# Substitutions in a minibinder against an NfeD-like domain

The target is an NfeD-like C-terminal domain-containing protein from Cyanobacteriota.

Target sequence: MFIFQNPSDRRAIVEETIRPNHSGRVRFQGSWWFARCMADITIEPGEEVCVVGHQGITLLVEPSLVLTSGKN

Starting binder: SNLTPLQLKMKKKITRKKKKLIRLLKKQIKKVKKRKQSKADKEKIKDLKDALELVKSLRADFKSMESLTDDIIELIEEAVDDVIADLEAQ

Here is the predicted structure of the unmutated complex.
């Protein structure tokens, strides 16, 4: 079970691009961490991700993706 | 910056574990460097150096650790323990 139960406490910001099968970097809780994305996607610096676990000192993240419901 | 007795105890524990992890990572780098430098060996050295950089970075933010919640402190300890265990199993 991941330690952070509150979704807002699991937010991180990408600082170095996360590519499929490669680690990037995120800023999480005031410190940078290596991060790997669970999905087969690329996440660019500045994007928000959700920390869902860790493998050793590498965080497992997924996009804080919500479908934009903005209908103009 | 005043740490509670519990926070101070946890900080010392994490610092000790991080020093151990740094030592193990440096030892592994030296071991791989003594072998022939295949492509796999070069990649392993890079991965070990990246891990070393991260672990050093976690320790370097003592001021931010004073502002961290108990949850993030537990995460750091758990993550460091995981890597130590993995290295010792190799």
């Amino acid at each position: 079970m991941f330690i952070f139960q509150n979704p807002s406490d699991r937010r991180a910001i990408v600082e170095e691009t996360i590519r499929p099968n490669h680690s990037g970097r995120v800023r999480f809780q005031g410190s940078w961490w290596f991060a790997r994305c669970m999905a087969d996607i690329t996440i660019e610096p500045g994007e928000e991700v959700c920390v869902v676990g860790h493998q050793g000192i590498t965080l497992l993240v997924e996009p804080s993706l919500v479908l934009t419901s903005g209908k103009n | 910056s005043n740490l509670t007795p519990l926070q101070l105890k946890m900080k010392k524990k994490i610092t000790r574990k991080k020093k151990k992890l740094i030592r193990l990572l440096k030892k592994q780098i030296k071991k791989v460097k003594k072998r022939k430098q295949s492509k796999a060996d070069k990649e392993k050295i890079k991965d070990l150096k990246d891990a070393l950089e991260l672990v050093k970075s976690l320790r370097a933010d003592f001021k931010s650790m004073e502002s961290l919640t108990d949850d993030i402190i537990e995460l750091i300890e758990e993550a460091v323990d995981d890597v130590i265990a993995d290295l010792e199993a190799q």

Every structure and every effect on binding described here comes from computation, not experiment.

## 1. Positions 71, 72 and 79

Three substitutions fall in the binder's third helix: D to A at position 71, I to F at 72 and A to K at 79. D71 lies against the target's I3 and F4, I72 against its F4, F28 and Q29, and A79 against its I57. Once they are made, the binder is predicted to grip the target far more loosely than its parent, the starting design. No reliable bound arrangement emerges. A long, charged lysine may fit poorly beside target I57, but the substitutions cannot be judged separately. The parent stays.

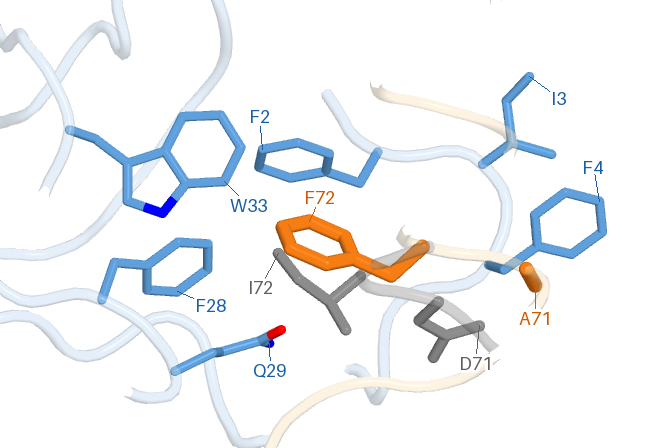
I to F at 72 and D to A at 71 near target I3, F4, F28 and Q29, with old side chains gray, new ones orange and target residues blue. In every panel, a dashed line is a polar contact in that particular model; some don't hold up in repeat predictions, and the text doesn't count them.

## 2. Position 14

The substitution is I to T at position 14, in the first helix, where the isoleucine makes no lasting contact with the target. The variant looks, in prediction, like a far worse binder than the parent and is set aside. Its placement on the target is uncertain. Interface contacts do not explain this, although a smaller, polar side chain might weaken the binder's own helical packing.

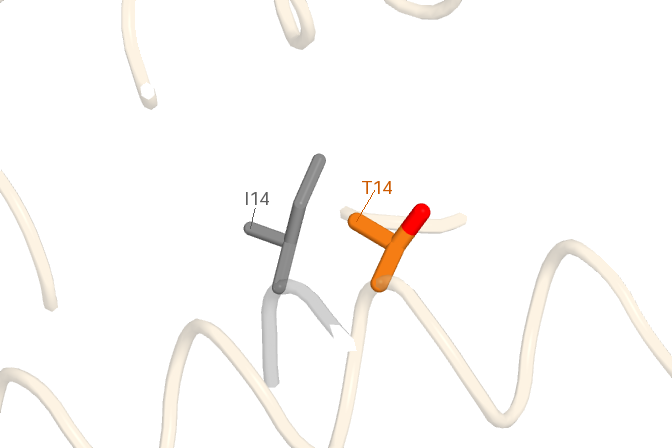
I to T at 14, overlaid on the parent's pose, with no target residue near enough to draw.

## 3. Position 53

In the second helix, E to P at position 53 replaces a glutamate that forms a salt bridge with target R25 and rests against target W32. The model marks this variant as a large step backward, and it is dropped. No dependable complex is found. Proline removes the charge and lacks the backbone NH a helix needs, so it probably also distorts this part of the binding face.

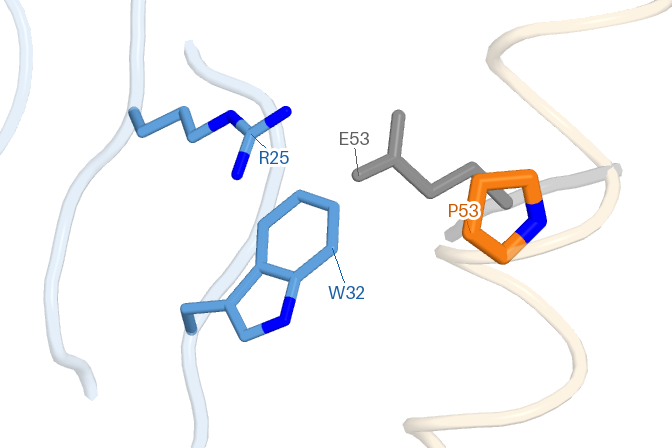
E to P at 53, overlaid on the parent's pose, beside target R25 and W32.

## 4. Positions 8, 76 and 82

This variant combines L to Q at position 8, I to V at 76 and D to E at 82. L8, in the first helix, has no regular target partner. In the third helix, I76 touches target W33, and D82 only grazes target H54 and G56. Predicted affinity stands above that of the parent, and the variant becomes the new parent.

Q8 remains off the interface and V76 still meets target W33. E82 now lies against target G56 and hydrogen-bonds to its backbone, while binder D61 gains contact with target S31. Glutamate's extra methylene plausibly supplies reach that aspartate lacks, though no substitution can take sole credit.

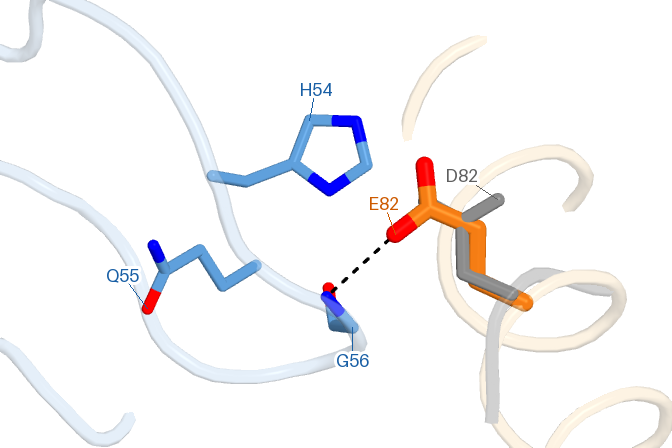
D to E at 82 beside target H54, Q55 and G56.

## 5. Positions 53, 68 and 79

The substitutions are E to D at position 53, L to D at 68 and A to E at 79. E53 pairs with target R25 and touches target W32, L68 sits in a binder loop without steady target contact, and A79 meets target I57. With these changes, the binder is expected to hold the target much more loosely, so the parent is kept. The model cannot place the variant with confidence. Like the earlier lysine, glutamate at 79 would bring bulk and charge to a nonpolar contact, but either aspartate could also be responsible.

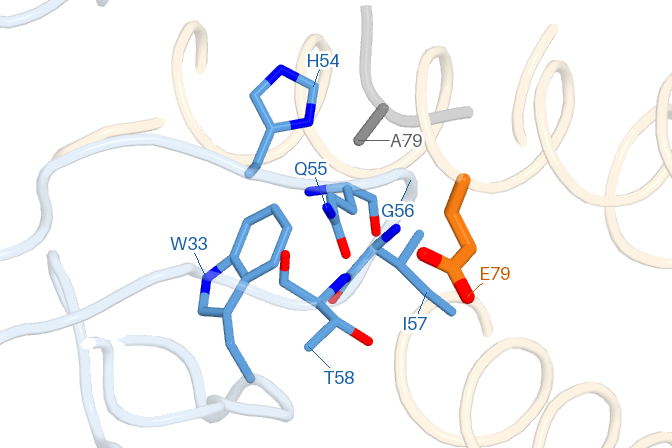
A to E at 79, overlaid on the parent's pose, near target W33, H54, G56 and I57.

## 6. Position 72

I to Y at position 72 replaces a third-helix isoleucine that, in the current parent, touches target F4 and Q29. The variant is modelled as a better binder than the parent and is carried forward.

Y72 keeps those neighbors, extends to target F28 and W33, and hydrogen-bonds to target S31 and W33. Binder A79 also comes into contact with target W33. A broad ring probably covers this aromatic patch more fully than a short, branched chain does. How much the hydrogen bonds add is not established.

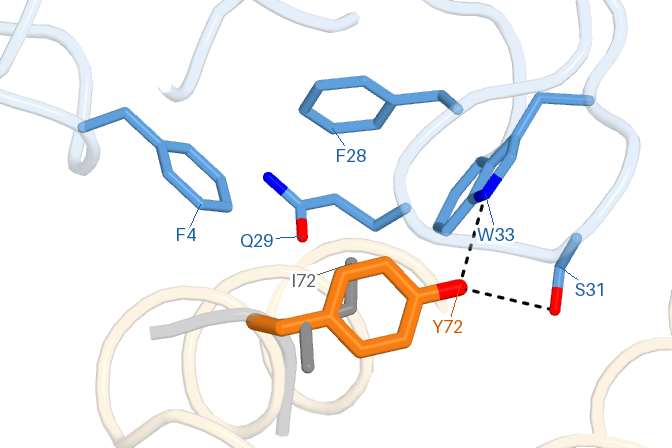
I to Y at 72 among target F4, F28, Q29, S31 and W33.

## 7. Position 43

E to Q at position 43 removes a charge from the second helix, at a site with no persistent target contact. The predicted result is essentially a draw, and the parent remains. Q43 likewise stays clear of the target, which probably explains why the charge matters so little.

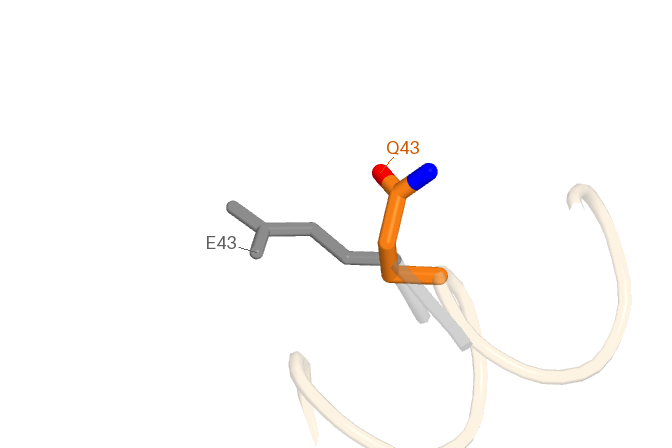
E to Q at 43, with no target residue close enough to be shown.

## 8. Position 75

The substitution is L to R at position 75. This third-helix leucine nestles among target I3, F4, F28, W33, H54 and L59. Computed affinity falls far below that of the parent, and the arginine is not kept. The variant has no well-defined bound position. The largely nonpolar pocket probably offers little to repay the cost of stripping water from a charged group.

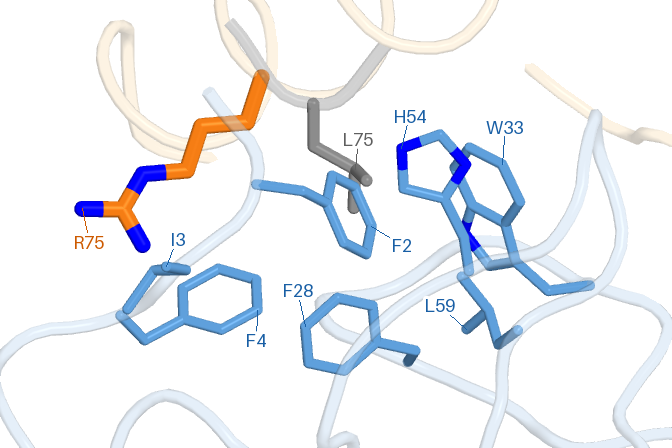
L to R at 75 among target F4, F28, W33, H54 and L59.

## 9. Position 51

A to F at position 51 enlarges a second-helix residue that only brushes target F34 and I57. With phenylalanine in place, the predicted grip is far looser than the parent's, and the variant is discarded.

F51 does settle against both target residues, but binder A79 loses its contact with target W33. The ring may act as a wedge that shifts the neighboring helix, although the contact changes alone hardly explain so large a decline.

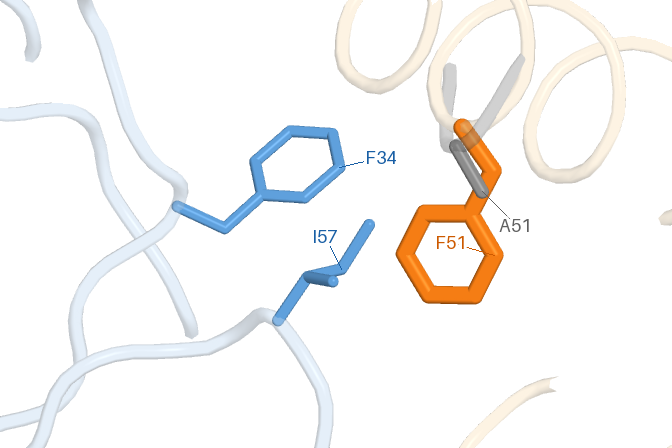
A to F at 51 beside target F34 and I57.

## 10. Positions 72, 78 and 82

Aspartate enters the third helix through Y to D at position 72, E to D at 78 and E to D at 82. Y72 covers target F4, F28, Q29 and W33, with hydrogen bonds to target S31 and W33. E78 touches target I3 and hydrogen-bonds to target H54, and E82 bonds to the backbone of target G56. The variant is predicted to be a much poorer binder and goes no further.

No trustworthy complex results. Exchanging a ring for a small carboxylate amid aromatic residues is a likely cause, but the shortened side chains at 78 and 82 may contribute.

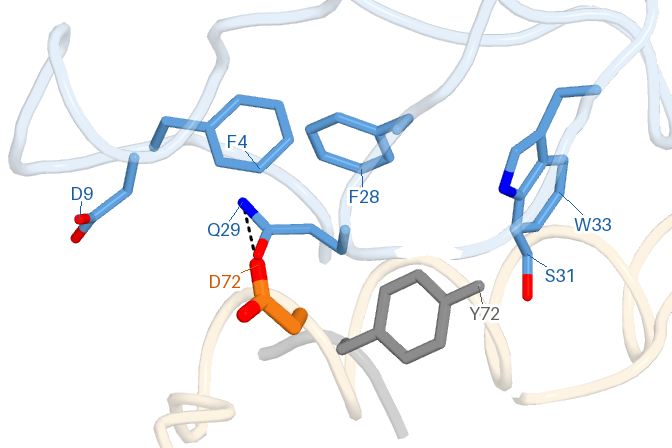
Y to D at 72 near target F4, F28, Q29, S31 and W33.

## 11. Position 75

L to Q at position 75 puts a neutral amide in place of the leucine enclosed by target I3, F4, F28, W33, H54 and L59. By the calculation, this is a major setback, and leucine stays. As with arginine, the binder cannot be confidently positioned. Since glutamine is uncharged and near leucine in size, the pocket appears to reject polarity itself.

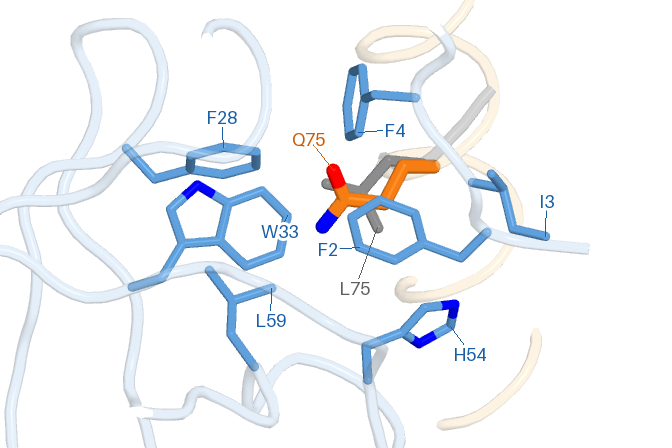
L to Q at 75 among target F4, F28, W33, H54 and L59.

## 12. Position 74

E to A at position 74 trims a third-helix glutamate that leans on target I3. Expected affinity is about level with that of the parent, which is retained. A74 still reaches target I3, suggesting that the contact needs only the base of the side chain.

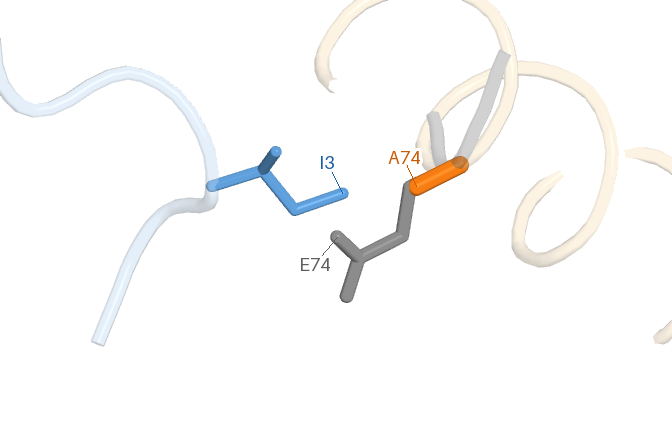
E to A at 74 beside target I3.

## 13. Positions 58, 71 and 74

The variant carries L to I at position 58, D to G at 71 and E to D at 74. L58, in the second helix, touches target W33. D71 meets target I3 and F4, and E74 meets target I3. The binder is predicted to grip more loosely than the parent, so the substitutions are left behind.

I58 and D74 keep their partners, but G71 makes only glancing contact and binder E78 loses touch with target I3. Glycine has no side chain and tends to loosen helices, which may weaken the hold on the target's N-terminal segment. Its effect is not isolated, however.

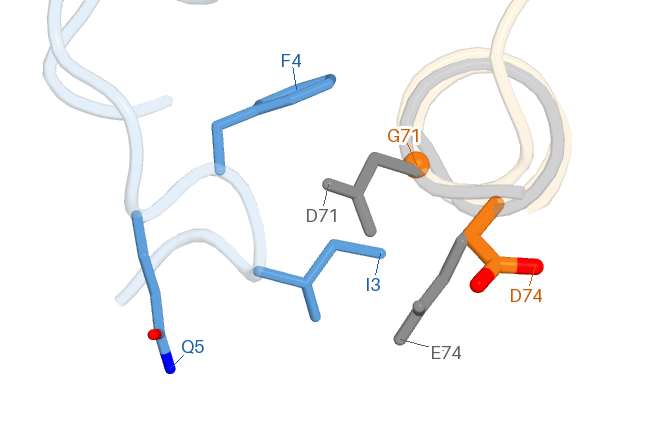
D to G at 71 and E to D at 74 near target I3, F4 and Q5.

## 14. Positions 57, 74 and 75

Here the substitutions are S to W at position 57, E to Y at 74 and L to N at 75. S57, in the second helix, hydrogen-bonds to target W32, E74 touches target I3, and L75 fills the pocket around target F28 and W33. The modelled variant looks like a far weaker binder than the parent and is not adopted.

W57 touches target W32 without the hydrogen bond, and Y74 stays on target I3. N75 leaves the pocket contacts behind, instead meeting target F2 and bonding to the backbone of target I3. Binder E78 and A79 pick up target M1 and F2 respectively, while binder D71 and Y72 lose target F4, and binder E53 its packing against target W32. The result fits the other polar replacements at 75, though the added rings may share responsibility.

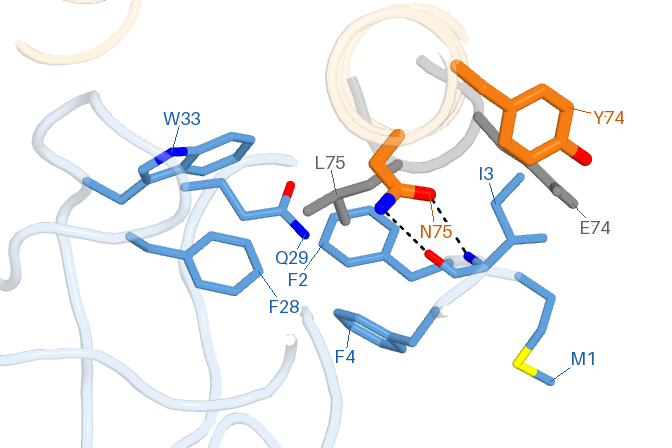
L to N at 75 and E to Y at 74 near target F2, I3, F4, F28 and W33.

## 15. Positions 18, 78 and 83

This variant joins K to M at position 18, E to S at 78 and V to A at 83. K18, in the first helix, has no stable target contact. E78 touches target I3 and hydrogen-bonds to target H54, and V83 rests on target G56 and I57. The prediction is a large improvement, and the variant becomes the parent.

M18 stays off the interface, and A83 only skims the valine's partners. S78 keeps the hydrogen bond and lies against target F2 and H54. Binder L75 gains target F2, binder A79 gains target H54, and binder D71 bonds to the backbone of target Q5. Meanwhile, binder D71 and E74 release target I3, and binder Y72 releases target F4. Smaller side chains may let the third helix sit closer as the target's N-terminus rearranges, but an indirect contribution from M18 cannot be excluded.

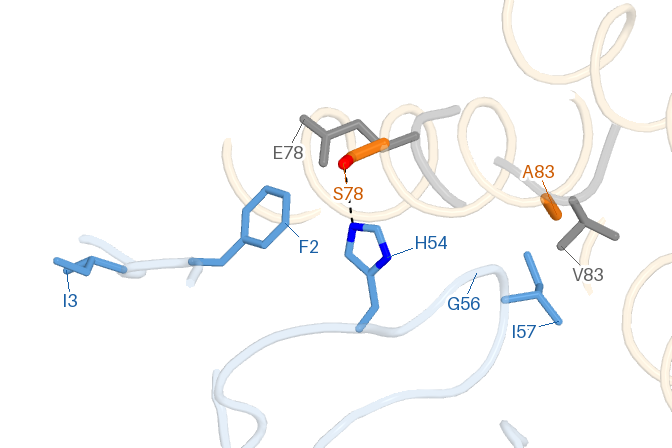
E to S at 78 and V to A at 83 near target F2, I3, H54, G56 and I57.

## 16. Positions 50, 54 and 72

The substitutions are D to P at position 50, L to V at 54 and Y to F at 72. In the second helix, D50 touches target F34, and L54 touches target W32, F34 and I57. Y72 meets target F28, Q29 and W33, hydrogen-bonding to the last. Predicted affinity stands roughly level with that of the parent, which stays.

P50 keeps target F34, and V54 exchanges target I57 for W33. F72 preserves the ring contacts without the hydrogen bond. Unless the substitutions offset one another, the ring matters more than the hydroxyl, and phenylalanine is unlikely to be the sole problem in variant 1.

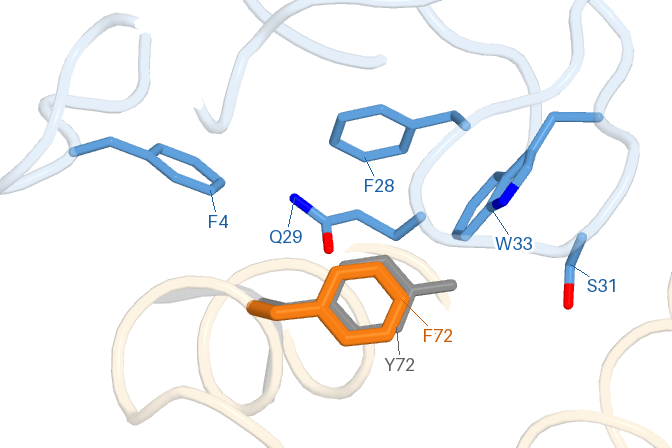
Y to F at 72 among target F4, F28, Q29, S31 and W33.

## What the target asks of a binder

The best design is variant 15, predicted to bind far better than the start, with a confidently modelled interface. It carries Q8, M18, Y72, V76, S78, E82 and A83.

Final binder: SNLTPLQQKMKKKITRKMKKLIRLLKKQIKKVKKRKQSKADKEKIKDLKDALELVKSLRADFKSMESLTDDYIELVESAVDEAIADLEAQ

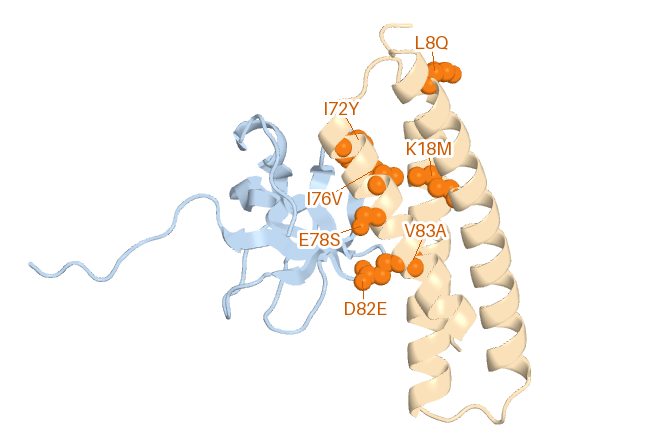
The final complex, with the target pale blue, the binder pale orange and side chains that differ from the start as orange spheres.

The predictions favor a nonpolar center built from the binder's second and third helices. Binder L75 sits among target F2, F4, F28 and W33, and every polar replacement tried there fares badly. Position 72 favors an aromatic ring against target F28, Q29 and W33. Binder L54, L58 and V76 complete the hydrophobic cover over target W32, W33 and F34.

Around this center, the favored design places polar groups within reach of partners: binder S57 with target W32, D61 with target S31, D71 with the backbone of target Q5, S78 with target H54, and E82 with target H54 and the backbone of G56. Small residues suit binder position 51 and, on evidence from combined substitutions only, 78, 79 and 83. Positions 43 and 74 tolerate losing their charge.

The predictions argue against polarity at binder position 75, a bulky ring at 51, proline at 53 and threonine at 14, even though that last site lies off the interface. Less certainly, they disfavor charge at 72 or 79 and glycine at 71.